# Editing a minibinder against 3-methyl-2-oxobutanoate hydroxymethyltransferase

The starting design is an 86-residue helical minibinder that rests its first and fourth helices against 3-methyl-2-oxobutanoate hydroxymethyltransferase from Bacteroidota. All structures and binding effects here are computed, not measured.

Target sequence: MKYLPIVLAFFLITSSKAQSKTESNSNLEVKQVIERFFEGFHKQDTTILKSVIYKQLQLQTINKDNNGIVQLSTTKYSNFLKSIISIPEFQEFNEKILNYTIKIDGNMANVWTDYEFWFNGQLSHCGVNSFQLIKTSDGWKIFYIVDTRRQNGCND

Starting binder: SKEKLEKFLEEVKEAFTTYFKNYFQNGLSEAILIEILQKFYKVYEENPEYFSEEEVEELKAAAEDAEDPEDALLKVMAIFKKKFFN

Modelled complex:
């Protein structure tokens, strides 16, 4: 059948383009939520922060203790918010996101970001943020963040 | 004196810097939290003339009403920030 392979390839091409465009739109929406989170963080604006958080944020860090043993620590959500609003004007801080890797499965998303954290004009540390998001009727919301932190092996 | 006020404000700024350097870089161990709390109370104890009776009661309440050492420190820092900074 001379026309069947051509028709099949046409449907596959259009399906692939439609799927890729839909995935690109979803990726952009998720990325914008992360960007909005960092806007709230940098502006010290808890209204912006809460707008992109699903009820409460679970926030954890994986780091080595003084004996070199890997530990998982948890920051209480209310203390996170209080810490951010407590940063005085003379403290300069900036989290620089180096890249975004986004994975979406239905109503769940993960965003993997390499980052540098600058404090008072100096590189404090670098690492990775792993964001977990849920899609709600009001859009994508963050419900979990875990990060790593290291002072050595940063790119600058 | 002007010199005393400048030294006082530098000590307050140092306490804030110590908190946020540790908060962002390594996290806050209980030992570090207690150390920073002690810095803030020492600054108050050496400079009581800069605090009203109401502010002293707020500092006492921060220690009494806190859920944990981090909460206590954040409450103390909020009092200092409200008074001296934005």

Binder helix 1 lays the aromatic side chains of F16, F20, Y23 and F24 across a surface that includes target S83, I87, P88, F90, F117 and F119. Helix 4 sets L74 against the target helix carrying N79, K82 and S83, while binder E67 and D71 pair with target lysines.

Each mutant is compared with the parent, the best design so far, and an edit is carried forward only if it improves the prediction. Residues belong to the binder unless marked as the target's.

## 1. Q25→R

Q25, at the end of helix 1, hydrogen-bonds to target Q151 and the backbone of target S124. Would the Q25→R mutant bind less well than the parent?

Result: No, it is predicted to bind about as well. Arginine loses those hydrogen bonds but still leans on target Q151, and binder K81 picks up target P88. The glutamine's bonds appear dispensable.

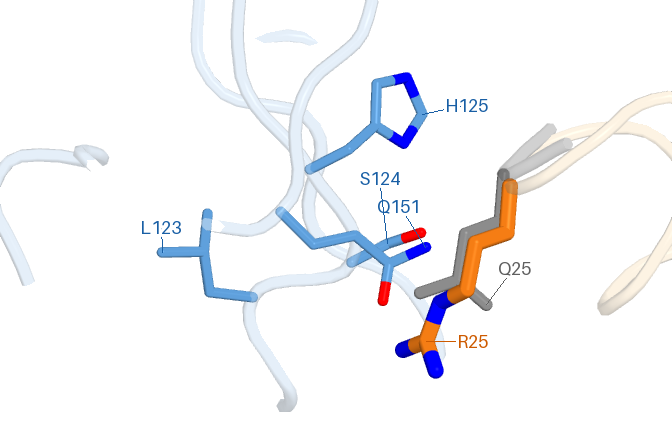
Q25→R near target S124, H125 and Q151, with the old side chain in gray, the new one in orange and target residues in blue. Dashes in these pictures mark polar contacts in a single prediction; the text counts only contacts that most of the models share.

## 2. Y19→F

Y19, on helix 1, hydrogen-bonds to target S83. Can we make Y19→F without worrying about losing binding?

Result: Yes, predicted binding holds steady. Without the hydroxyl, position 19 has no lasting target contact. Binder Y23 now bonds to target S83, which may compensate.

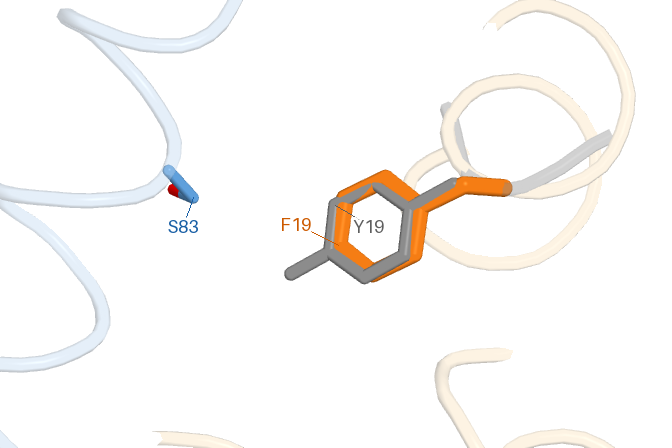
Y19→F beside target S83.

## 3. F24→K

F24, on helix 1, nestles among target F41, I87, F117 and F119, and its backbone bonds to target H125 and R149. Up, down or flat: where does F24→K send binding?

Result: Down, in the prediction. Lysine keeps the backbone bonds and touches target F117 and H125, but loses the rest of the hydrophobic cluster. Its charge also lands near target R149, so poorer packing and repulsion probably both contribute.

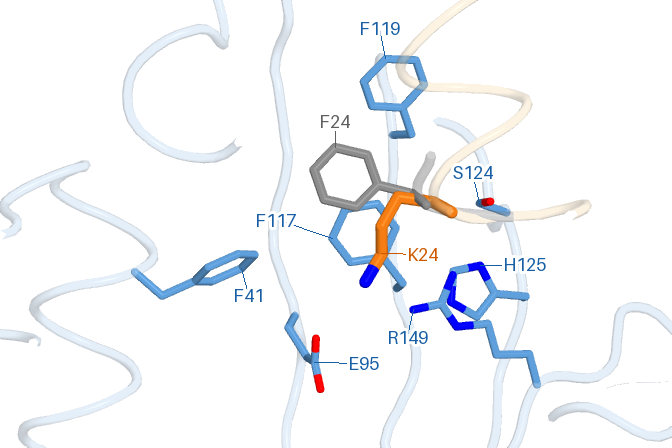
F24→K among target F41, F117, F119, H125 and R149.

## 4. D71→E

D71, on helix 4, forms a salt bridge with target K82. Would swapping the parent for the D71→E mutant improve our design?

Result: No, it is predicted to be a lateral change. The longer glutamate reaches both target K76 and K82. Keeping the negative charge seems to matter more than the added reach.

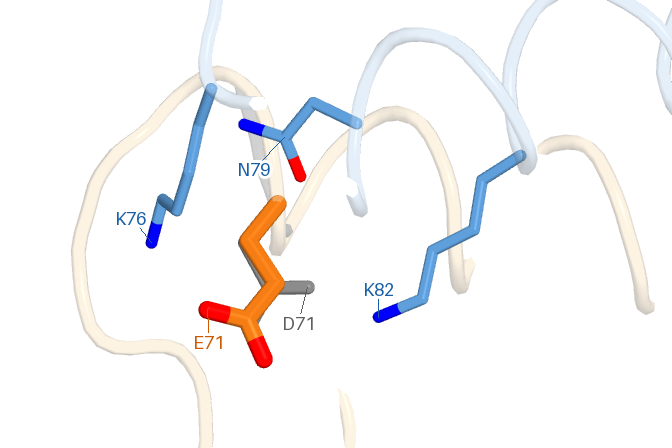
D71→E with target K76, N79 and K82.

## 5. K13→F

K13, on helix 1, lies against target F90. Is K13→F likely to improve, impair or maintain binding?

Result: It is expected to impair binding. Phenylalanine touches the same target ring and nothing else at the interface changes, so the contacts do not explain the loss.

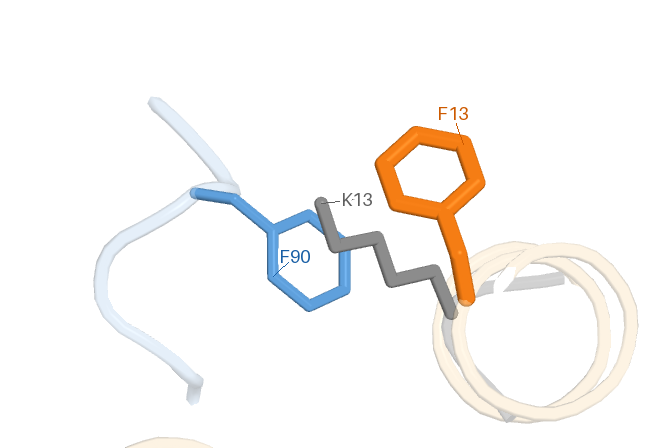
K13→F next to target F90.

## 6. F20→W

F20, on helix 1, sits against target S86, I87, P88 and F119. Would F20→W make the design bind any differently from the parent?

Result: Yes, it is predicted to bind more weakly. Tryptophan keeps those neighbors and adds target S83 and Q91, while binder F24 loses target F41. The larger ring may fit the site less comfortably despite touching more of it.

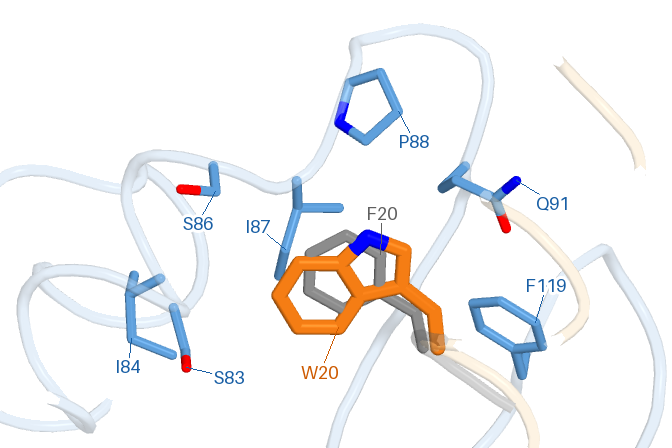
F20→W amid target S83, S86, I87, P88, Q91 and F119.

## 7. A78→I

A78, on helix 4, makes no consistent contact with the target. Would the A78→I mutant bind less well than the parent?

Result: No, it is predicted to bind far better, and it becomes the parent. Isoleucine reaches target K82, I85 and S86, probably filling space that alanine leaves empty. Binder K81 gains contact with target I87 and P88, including a hydrogen bond to the former's backbone, although F20 and F24 give up some packing.

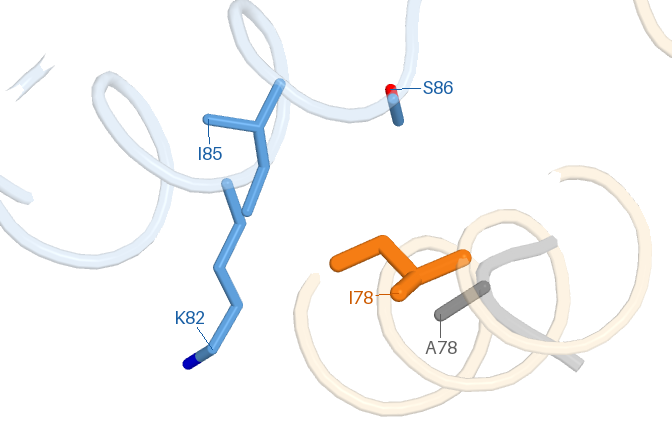
A78→I facing target K82, I85 and S86.

## 8. N86→K

N86, the binder's last residue, touches target E89 and hydrogen-bonds to it through both backbone and side chain. Is N86→K safe to make without losing binding?

Result: Yes, binding is expected to hold. The side-chain bond goes, but lysine keeps the packing and the backbone-to-backbone bond, which presumably does not require asparagine.

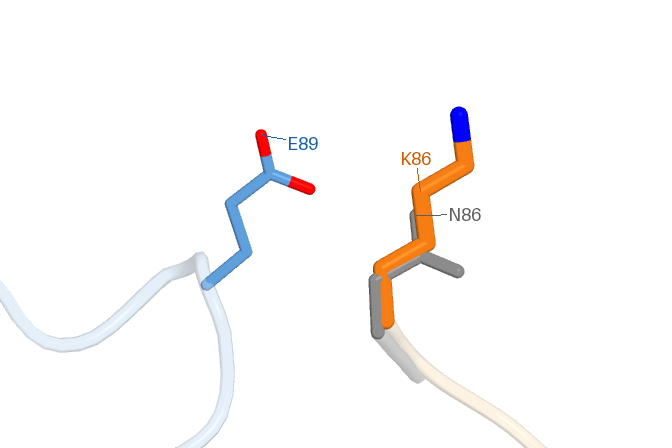
N86→K alongside target E89.

## 9. I78→K

The parent's I78 rests on target K82, I85 and S86. Does I78→K move binding up or down, or leave it flat?

Result: Predicted binding goes far down. Lysine finds no stable contact, and binder K81 loses its bond to the backbone of target I87. F20 and F24 regain their earlier packing without rescuing the design. A positive charge probably suits this spot poorly, between a target lysine and an isoleucine.

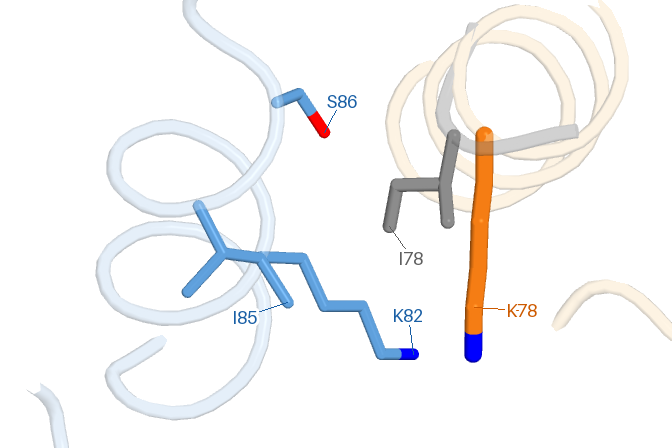
I78→K with target K82, I85 and S86.

## 10. L74→V

L74, on helix 4, fits against target N79, K82 and S83. Would replacing the parent with the L74→V mutant be an improvement?

Result: No, it is a predicted setback. The shorter valine keeps target K82 and S83 but no longer reaches target N79, and binder K75 now sits near the like charge of target K82. Leucine's length appears useful here.

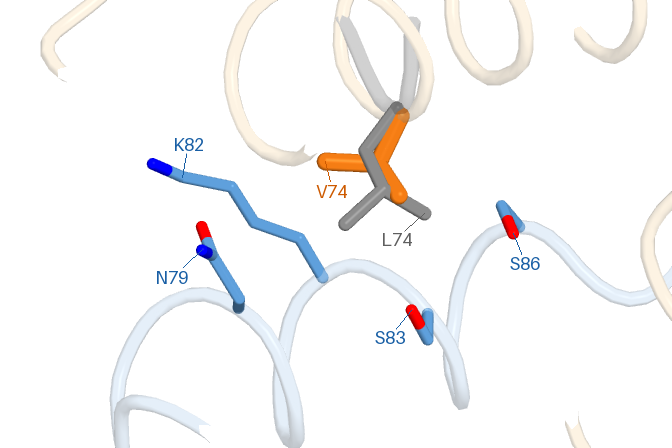
L74→V near target N79, K82, S83 and S86.

## 11. D71→E

In the parent that now carries I78, D71 still pairs with target K82. Should D71→E improve, impair or maintain binding in this setting?

Result: It is expected to maintain binding. Glutamate bridges to target K76 in place of target K82, suggesting that either lysine can serve as the acid's partner.

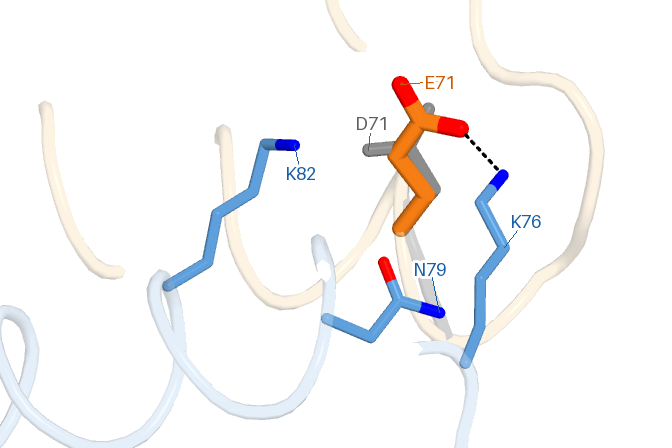
D71→E beside target K76, N79 and K82.

## 12. F16→Y

F16, on helix 1, presses against P88 and F90 in a target loop. Would F16→Y change how the design binds?

Result: No, modelled binding is essentially the same. Tyrosine keeps those contacts, and binder Q25 settles against target Q151. The ring seems to do the work, with room for a hydroxyl.

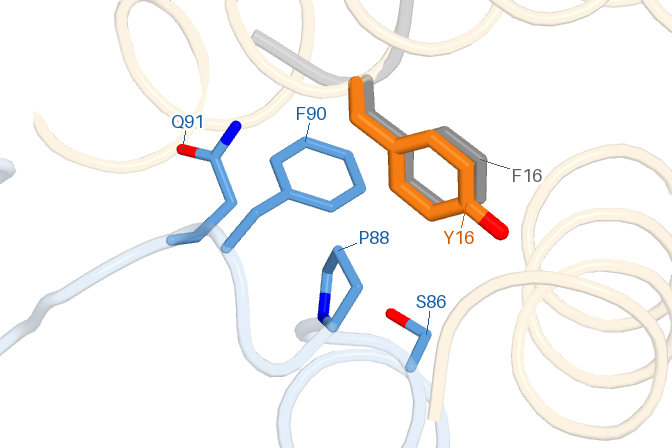
F16→Y by target S86, P88, F90 and Q91.

## 13. D71→F

D71 offers its negative charge to target K82. Would the D71→F mutant bind less well than the parent?

Result: Yes, it is predicted to bind less well. The ring lies against target N79 and K82, but the salt bridge disappears, as does the one from binder E67 to target K76. The new packing apparently cannot replace charge pairing.

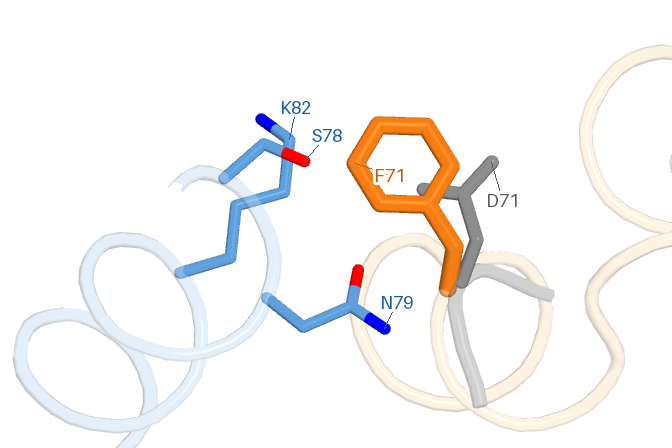
D71→F near target S78, N79 and K82.

## 14. D71→T

Threonine offers a small, polar, neutral side chain where D71 meets target K82. Can we make D71→T without sacrificing binding?

Result: No, predicted binding drops. Threonine hydrogen-bonds to target N79 but forms no salt bridge, which suggests that polarity alone is not enough here.

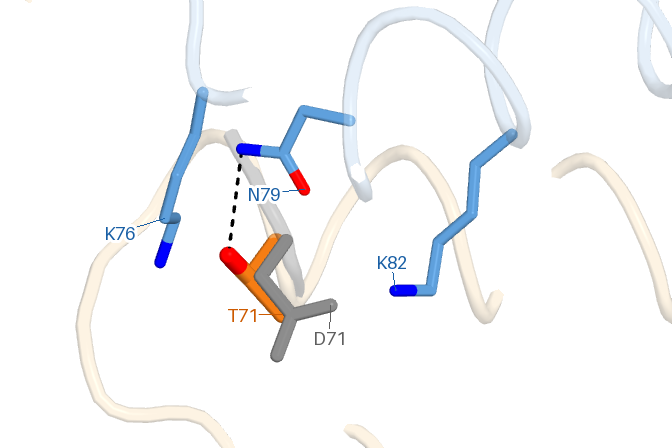
D71→T with target K76, N79 and K82.

## 15. L74→Q

L74 presents a nonpolar side chain to target N79, K82 and S83. Up, down or flat: what does L74→Q do to binding?

Result: Far down, by prediction. Glutamine still touches target N79 and K82, and hydrogen-bonds to target S83 and the backbone of target N79. Those bonds probably fail to repay the cost of pulling an amide out of water and giving up leucine's hydrophobic surface.

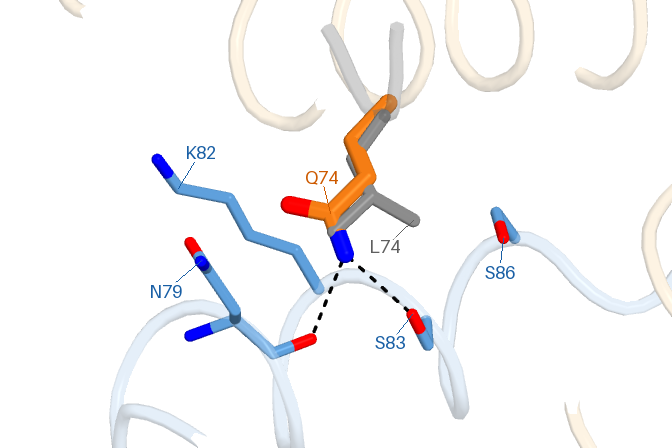
L74→Q facing target N79, K82, S83 and S86.

## 16. D71→Y

Tyrosine brings both a ring and a hydroxyl to the spot where D71 bridges to target K82. Would trading the parent for the D71→Y mutant improve the design?

Result: No, the prediction is a setback. Tyrosine rests on target K82 without pairing with its charge, and binder E67 loses its bridge to target K76. The missing acid is again the likely cause.

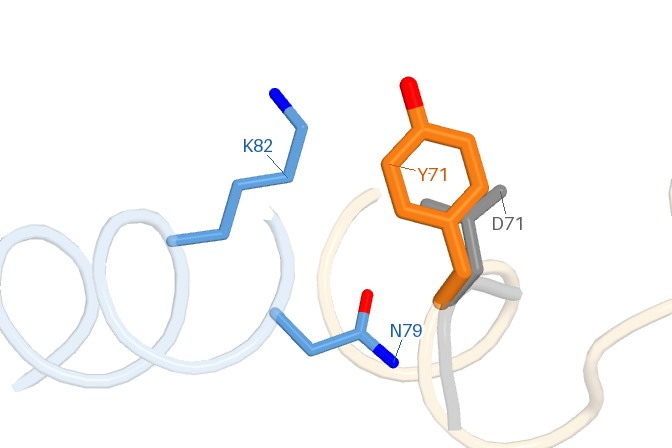
D71→Y next to target N79 and K82.

## 17. D68→E

D68, in the loop before helix 4, forms a salt bridge with target K76 in the parent. Would D68→E improve, impair or maintain binding?

Result: It is predicted to impair binding. Glutamate keeps the same bridge, so the contacts offer no explanation. The loop may simply accommodate the shorter acid better.

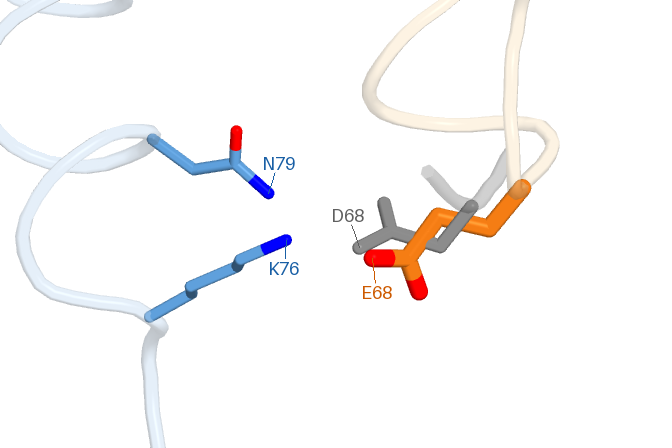
D68→E near target K76 and N79.

## 18. G27→E

G27, in the loop after helix 1, has no regular contact with the target. Would the G27→E mutant bind any differently from the parent?

Result: Yes, it is predicted to bind more strongly, and the edit is kept. Glutamate hydrogen-bonds to target Q151, while binder N26 gains contact with target T61 and a hydrogen bond to target N63. The benefit may come from the direct bond, a repositioned loop or both.

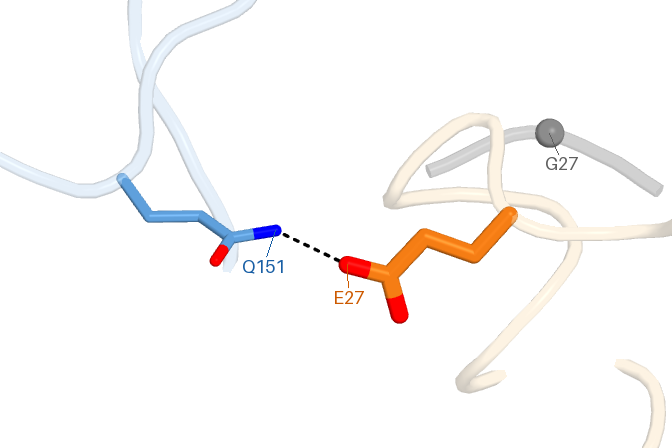
G27→E beside target Q151.

## The final design

The best design carries A78→I + G27→E. It is predicted to bind far better than the start, and its interface is modelled with confidence.

Final binder: SKEKLEKFLEEVKEAFTTYFKNYFQNELSEAILIEILQKFYKVYEENPEYFSEEEVEELKAAAEDAEDPEDALLKVMIIFKKKFFN

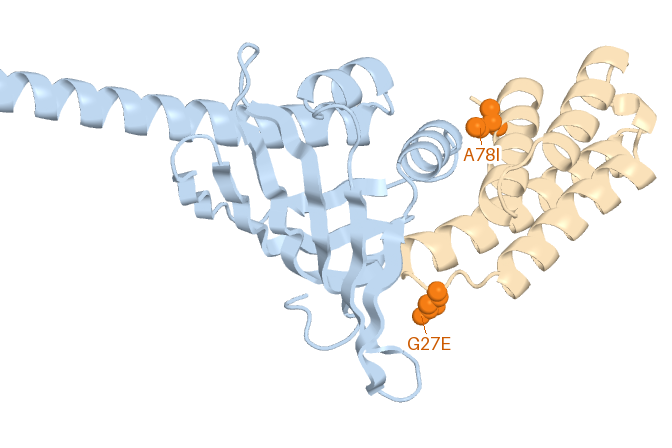
The whole final complex, with the target in pale blue, the binder in pale orange and the side chains from A78→I + G27→E as orange spheres.

## What this target wants from a binder

Against the target helix from N79 to S86, the predictions favor sizeable aliphatic side chains: leucine at binder position 74 and isoleucine at 78. Smaller residues do worse, and glutamine at 74 or lysine at 78 does far worse, even though much of that target surface is polar.

On helix 1, they favor keeping phenylalanine at 20 and 24 near target F119, and lysine at 13. Phenylalanine and tyrosine serve about equally at 16 and 19. The edits to avoid are tryptophan at 20, lysine at 24 and phenylalanine at 13.

Around this core, the predictions favor acids: aspartate or glutamate at 71 for target K76 and K82, aspartate at 68, and glutamate at 27 for target Q151. Positions 25 and 86 tolerate the basic residues tried, whereas every neutral replacement tried at 71 lowers predicted binding. New contacts are best sought where they do not cost an existing charge pair or hydrophobic fit.